# Reshaping a nanobody against a viral glutaredoxin-domain protein

The target is a glutaredoxin domain-containing protein from a viral metagenome. The site spans a stretch of strand and a helix near the C-terminus, with charged residues bordering a hydrophobic surface.

Target sequence: MDYLQPMDGIYTIYTRSGCSYCKMVMELLKHENPAVDEVCCDEYIAHSKPQFFQFIKQIAGKEHKTFPVVFLDREFIGGYTETKAFLEYLDTLPKS

Starting nanobody: EVQLVESGGGLVQAGGSLRLSCVASGILLDNNPNAWYRQPPGNERDWVATIFNRFTLYADSVKGRFTVSRDNAKNTLYLQMNSLEPEDTATYYCWDHKNKIWGQGTLVTVSS

Computed backbone of the complex, before any changes:
């Protein structure tokens, strides 16, 4: 199974159907710049949930078995809670 | 019990370099946002640089001259400062965002 990789310079969000936190994180990030790339993982999970999360563990450098899975510039951020905290931290910094 | 201790400050000529260290005890720096701030004499504390996971972010005034890094094995945050200017004179503070803890600061003086 060939999994879509996170991309440089943008948010990459792995989502699944029926995921409320996926919708919430997409809403958080749609108001941010840079761009957002959503990867719907329904087919990945249908093929093999354990194999998909092993892929996530490899690229994240730690185990994360929930949705959403969020990356920025190919670096793992976390799920919804971690992404919200990350954006809130960025808002404390000077904009320039 | 929990503290951040900065070191490496001192007097340096303009154009010179310094490396600051911030050793954490009682907490792990790990993947949390850690930052350097500086307070020039008679001024407010200004943000300098942040490392969060592997992301690094810099104030415009230090981009290309300063590099923030973290060694998780040594539980230490670093700031490599190159091409120092008199305007970089300040007390430099380490910040751990998760625990809301400041270090006590290390003075950097850049002479012209």
């Amino acid at each position: 199974m060939d999994y879509l990789q996170p991309m440089d310079g943008i948010y990459t969000i792995y989502t699944r159907s029926g995921c409320s936190y996926c919708k919430m994180v997409m809403e958080l990030l749609k108001h941010e710049n840079p761009a957002v790339d959503e990867v719907c993982c329904d087919e990945y999970i249908a093929h093999s949930k354990p194999q998909f999360f092993q892929f996530i563990k490899q690229i994240a450098g730690k185990e994360h078995k929930t949705f959403p899975v969020v990356f920025l510039d190919r670096e793992f951020i976390g799920g919804y809670t971690e992404t919200k905290a990350f954006l809130e931290y960025l808002d404390t910094l000077p904009k320039s | 019990e929990v503290q951040l201790v900065e070191s490496g400050g001192g007097l340096v000529q303009a154009g010179g370099s310094l490396r600051l260290s911030c050793v954490a005890s009682g907490i792990l720096l790990d993947n949390n946002p850690n930052a350097w701030y500086r307070q020039p004499p008679g001024n407010e504390r200004d943000w300098v640089a942040t490392i969060f996971n592997r992301f690094t972010l810099y104030a415009d005034s230090v981009k290309g001259r300063f590099t923030v890094s973290r060694d998780n094995a040594k539980n230490t945050l670093y700031l490599q400062m190159n091409s120092l200017e008199p305007e970089d004179t300040a007390t430099y503070y380490c910040w751990d965002h998760k625990n809301k803890i400041w270090g006590q600061g290390t003075l950097v003086t850049v002479s012209s």

Numbering is sequential along each chain, without an antibody scheme. Every structure and binding effect here is computed rather than measured.

At the start, binder P33, T50 and H97 gather around target Y89, and binder F52 rests on target F86. Binder N53, R54 and F55 face target L72, E75 and F76 on the strand side, while the framework's W47 covers target L93 and P94. Each variant is made from the best design so far, the incumbent.

## P33I and N53H

The binder is altered by P33I in CDR1 and N53H in CDR2, and its predicted grip tightens. Isoleucine keeps proline's contact with target Y89 and also reaches F86. Histidine trades a hydrogen bond to the target's F76 backbone for packing against F76 and I77. Broader hydrophobic coverage probably helps, though neither change can be credited alone. Both are carried forward.

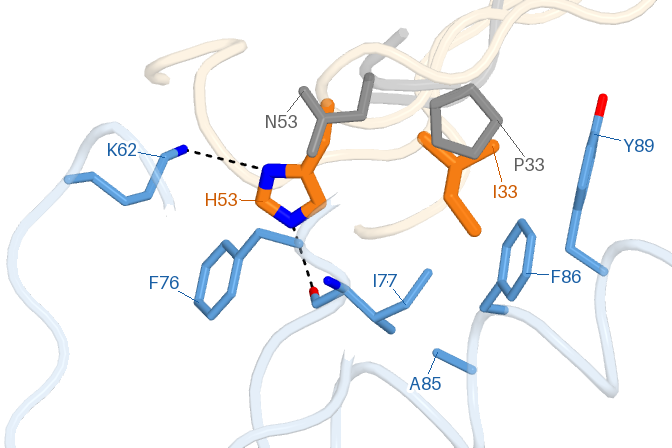
P33I and N53H near target F76, I77, F86 and Y89, with old side chains gray, new ones orange and target residues blue. The close-ups each come from a single predicted structure, whose polar contacts are dashed; the description keeps to bonds found in a majority of the models.

## T50R and F55Y

With T50R and F55Y, both in CDR2, the modelled grip is far looser than before. Threonine hydrogen-bonds to target Y89, and phenylalanine lies against target L72, E75 and I77. The variant cannot be placed reliably, so crowding by the larger, more polar replacements is only a guess.

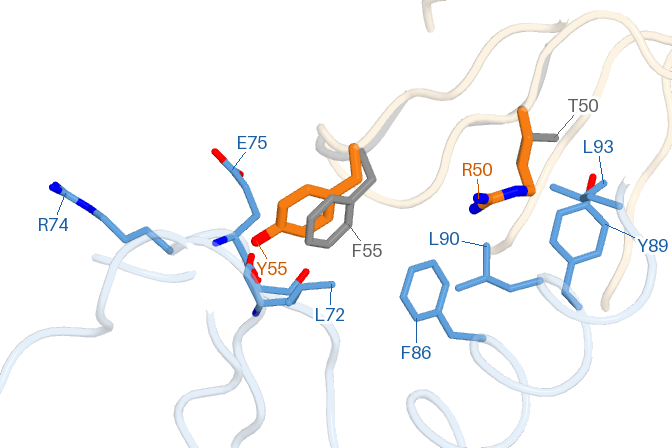
T50R and F55Y overlaid on the earlier pose, near target L72, E75 and Y89.

## N31A and F52G

For N31A in CDR1 with F52G in CDR2, predicted binding shows a large loss. Asparagine only grazes target K62, whereas phenylalanine sits against target I77 and F86. No dependable pose emerges, but removing that ring seems the likelier cause.

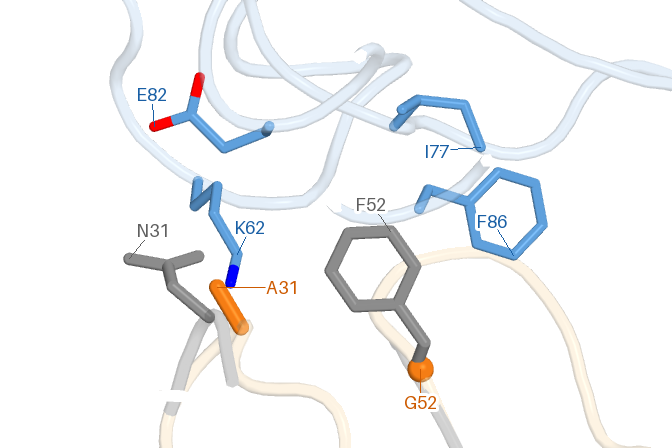
N31A and F52G overlaid on the earlier pose, near target K62, I77 and F86.

## T50L and H53Y

Introducing T50L and H53Y loosens the computed grip. Leucine still touches target Y89, now joined by binder W95, but cannot make threonine's hydrogen bond. Tyrosine covers target F76 and I77 much as histidine does, which makes the missing threonine hydroxyl my first suspect.

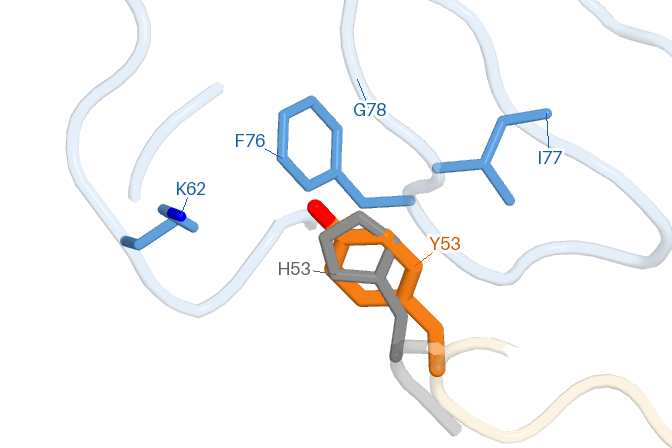
H53Y beside target F76 and I77.

## T50K and F55H

The T50K and F55H variant is predicted to hold far more loosely than the incumbent. Its placement is too uncertain to assign contacts. Plausibly, a long cation is a poor substitute for threonine at target Y89, and histidine is too polar for the surface around target L72.

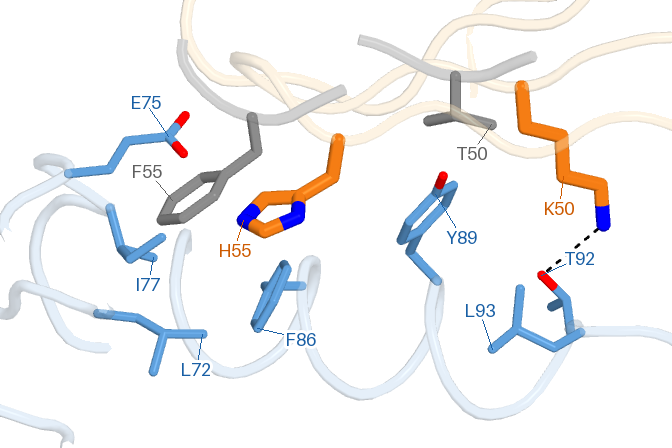
T50K and F55H with target L72, E75, F86 and Y89.

## H53W and R54W

Computed binding for H53W with R54W falls below the incumbent's. Binder residue 53 leaves target F76 and I77 for E82 and A85, while binder residue 54 leaves target E75 for K62, F76 and I77. Binder F52 shifts from target I77 toward Y89, and binder F55 loses target L72. The two bulky indoles appear to displace the loop.

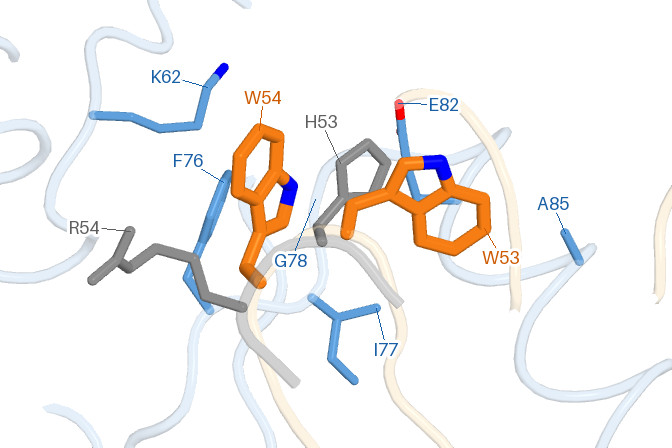
H53W and R54W near target K62, F76, I77 and E82, with the old binder overlaid on the new pose.

## F52L and L57Q

The CDR2 changes F52L and L57Q weaken the predicted hold. Leucine retains the contacts with target I77 and F86, and position 57 still only brushes target L90 and L93. Binder R54 exchanges packing on target E75 for a hydrogen bond to the I59 backbone. Leucine may fill the space less well than a ring, but the contacts do not settle it.

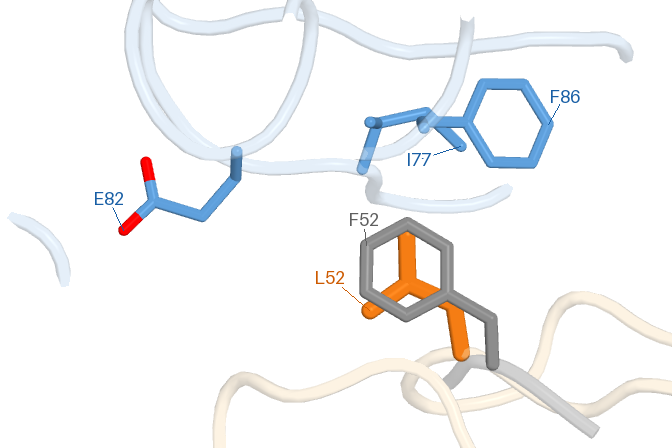
F52L beside target I77, E82 and F86.

## F52W and H53V

With F52W and H53V, the expected grip is looser than before. Tryptophan hydrogen-bonds to the target's I77 backbone, but its packing moves off I77 to E82 and A85, keeping F86. Valine gives up histidine's packing and scarcely reaches target F76, and binder R54 again turns from target E75 toward I59. Thinner coverage of the strand may outweigh the new bonds.

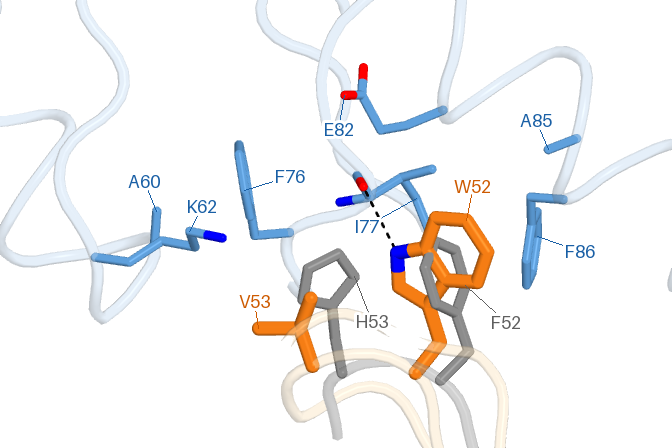
F52W and H53V among target F76, I77, E82, A85 and F86.

## H53S and L57Y

For H53S with L57Y, predicted binding is about level with the incumbent, which stays. Serine loses the packing on target F76 and I77, while tyrosine settles against target L90 and binder N31 against target K62. These effects may cancel.

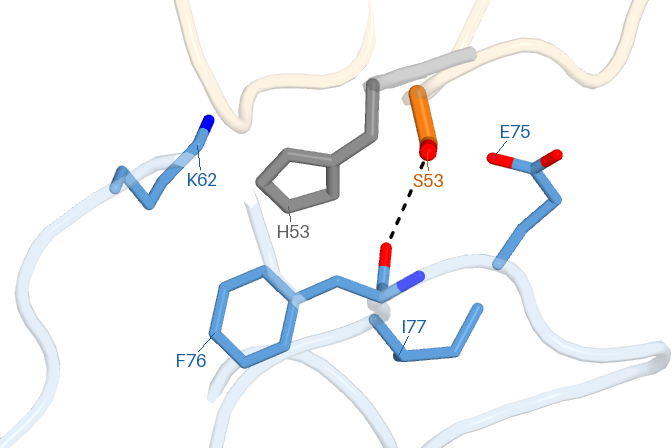
H53S near target E75, F76 and I77.

## N31D and F52Y

The binder takes N31D and F52Y, and its modelled grip tightens. Aspartate turns a glancing contact with target K62 into a salt bridge. Tyrosine preserves the ring's packing on target I77 and F86 and adds a hydrogen bond to the I77 backbone. Binder H53 also picks up target E75. Either change could be responsible, and both enter the incumbent.

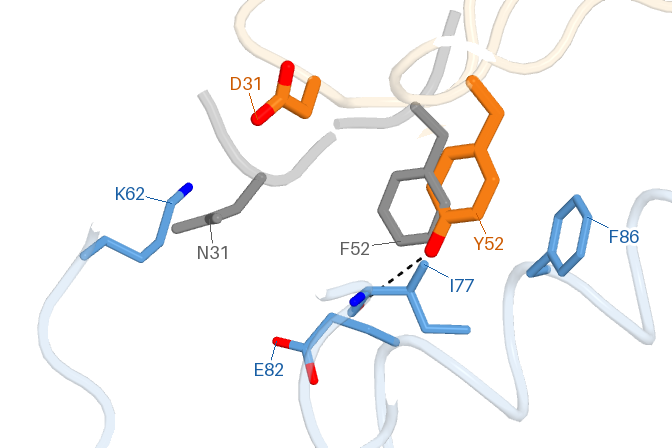
N31D and F52Y with target K62, I77 and F86.

## H53T and R54S

The H53T and R54S variant's predicted grip is far looser. Threonine keeps the hydrogen bond that histidine now makes to the target's F76 backbone, but not its packing on E75 and I77. Serine hydrogen-bonds to target E75, where arginine forms salt bridges with both D73 and E75. Binder I33 also loses target F86. Lost charge pairing and packing probably outweigh the contacts gained elsewhere.

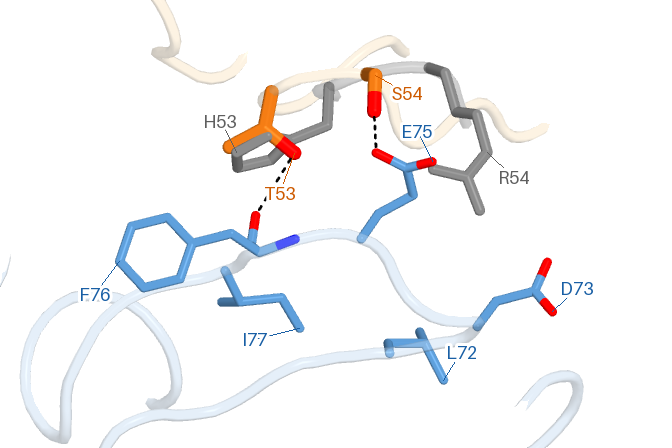
H53T and R54S beside target D73, E75, F76 and I77.

## I33K and L57I

For I33K with L57I, computed binding drops far below the incumbent's, and no trustworthy pose remains. The change at 57 is conservative and peripheral, so I suspect the lysine, which puts a charge where isoleucine meets the rings of target F86 and Y89.

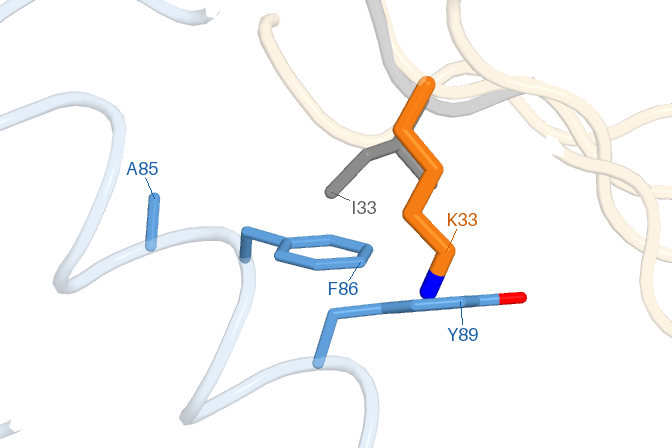
I33K overlaid on the earlier pose, near target A85, F86 and Y89.

## D31S and L57R

Making D31S and L57R greatly loosens the predicted grip. The salt bridge to target K62 becomes a hydrogen bond, and arginine merely skims target L90. Binder H53 loses target E75, and binder F55 trades target D73 for F86. The lost charge pair may matter, although the contacts do not fully explain so large a drop.

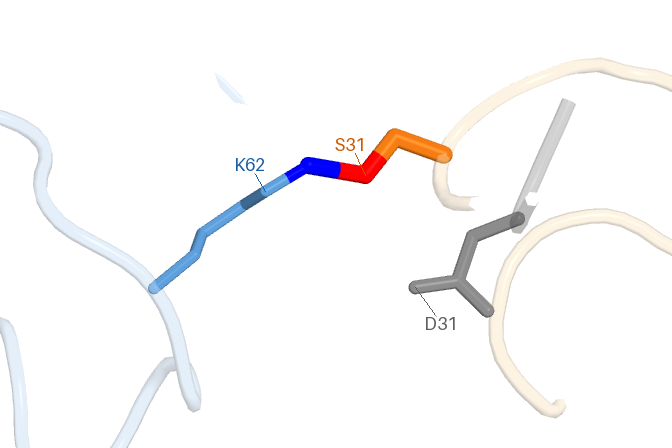
D31S beside target K62.

## T50Y and F55Y

With T50Y and F55Y, the modelled hold is far weaker, and the binder's position is unresolved. A large ring may not fit where threonine meets target Y89, or an added hydroxyl may be unwelcome by target L72, D73 and E75. F55Y again accompanies a change at 50, so their effects cannot be separated.

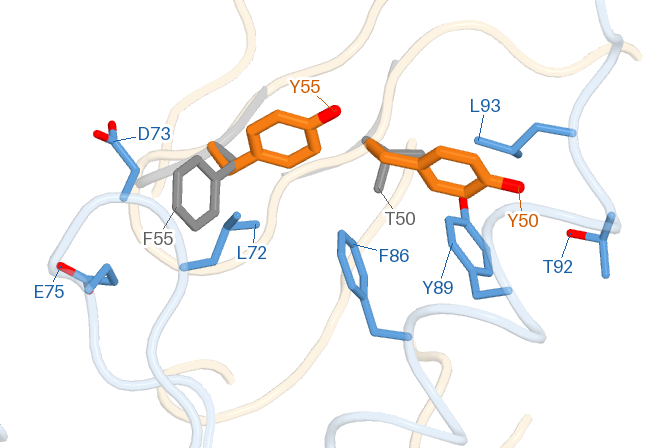
T50Y and F55Y overlaid on the earlier pose, near target L72, E75 and Y89.

## Y52F and H53N

For the reversions Y52F and H53N, the prediction is a loss of binding. Phenylalanine keeps its packing but lacks the hydrogen bond to the target's I77 backbone. Asparagine keeps the bond to the target's F76 backbone but sheds the packing on E75 and I77. Either loss could account for the result.

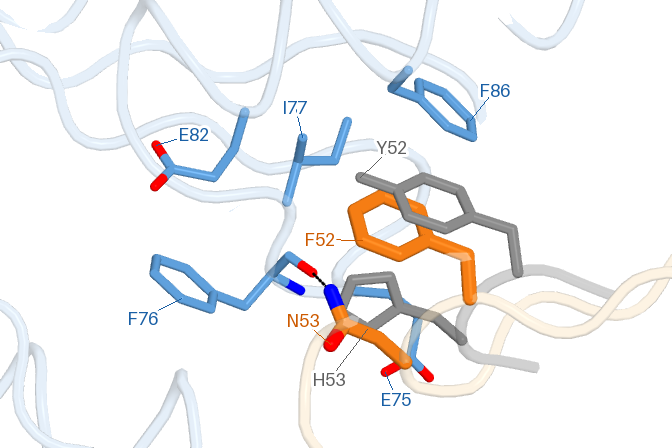
Y52F and H53N with target E75, F76, I77 and F86.

## I33M and F55N

The changes I33M and F55N sharply loosen the computed grip. Methionine retains target F86 and Y89 and adds A85. Asparagine keeps target E75 but loses L72 and D73, while binder H53 loses its contact with target E75 and its bond to F76. This suggests that a hydrophobic residue at 55 helps seat the loop.

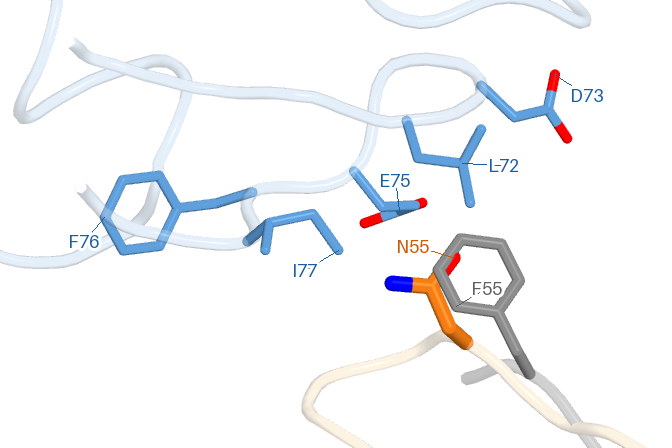
F55N near target L72, D73, E75 and F76.

## Y52F and F55L

The Y52F and F55L variant's predicted grip is tighter than before. Leucine keeps target L72 and E75 and exchanges D73 for F86. Phenylalanine holds its packing but gives up the bond to the target's I77 backbone, which binder H53 takes over in place of its bond to target F76. Binder H53 and R54 both stop packing against target E75, and the arginine gains hydrogen bonds to the target's I59 and A60 backbones. The smaller leucine may let the loop settle differently, making the tyrosine hydroxyl dispensable. Both changes are kept.

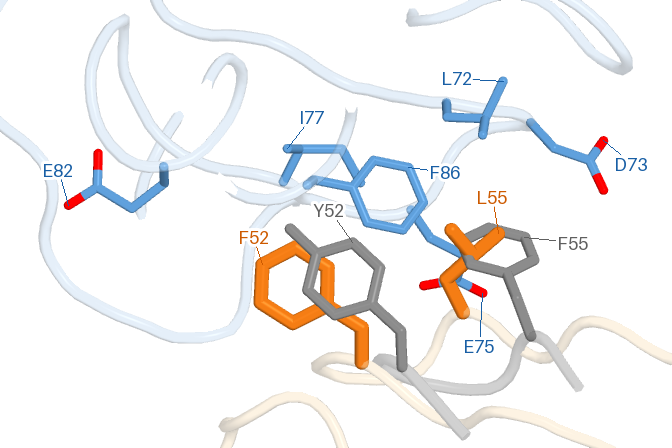
Y52F and F55L among target L72, E75, I77 and F86.

## N31D, P33I, N53H and F55L together

This last variant is the best overall and is predicted to bind far better than the starting nanobody.

Final sequence: EVQLVESGGGLVQAGGSLRLSCVASGILLDDNINAWYRQPPGNERDWVATIFHRLTLYADSVKGRFTVSRDNAKNTLYLQMNSLEPEDTATYYCWDHKNKIWGQGTLVTVSS

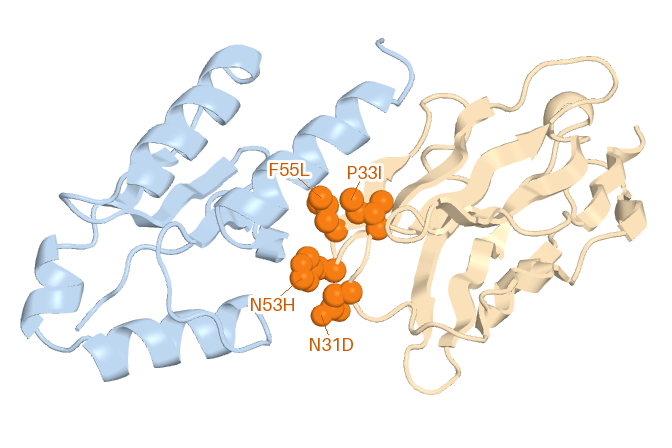
The final complex, with the target pale blue, the binder pale orange and side chains that differ from the start as orange spheres.

The predictions favor hydrophobic coverage of target L72, I77, F86 and Y89. On the binder, that means isoleucine at 33, phenylalanine or tyrosine at 52, and a nonpolar side chain at 55, leucine in the best design. Binder T50 offers target Y89 a small hydrogen-bonding partner, and binder H53 combines packing with a backbone bond along the strand. At the rim, the favored charges are complementary, with binder D31 facing target K62 and binder R54 facing target E75. Binder W47 and H97 also make contact but are never varied.

Because the changes come in pairs, the warnings for single positions are inferences. The predictions disfavor long or bulky residues at 50, charge at 33, polar residues at 55, removal of the ring at 52, tryptophan at 52 through 54, and loss of either rim charge.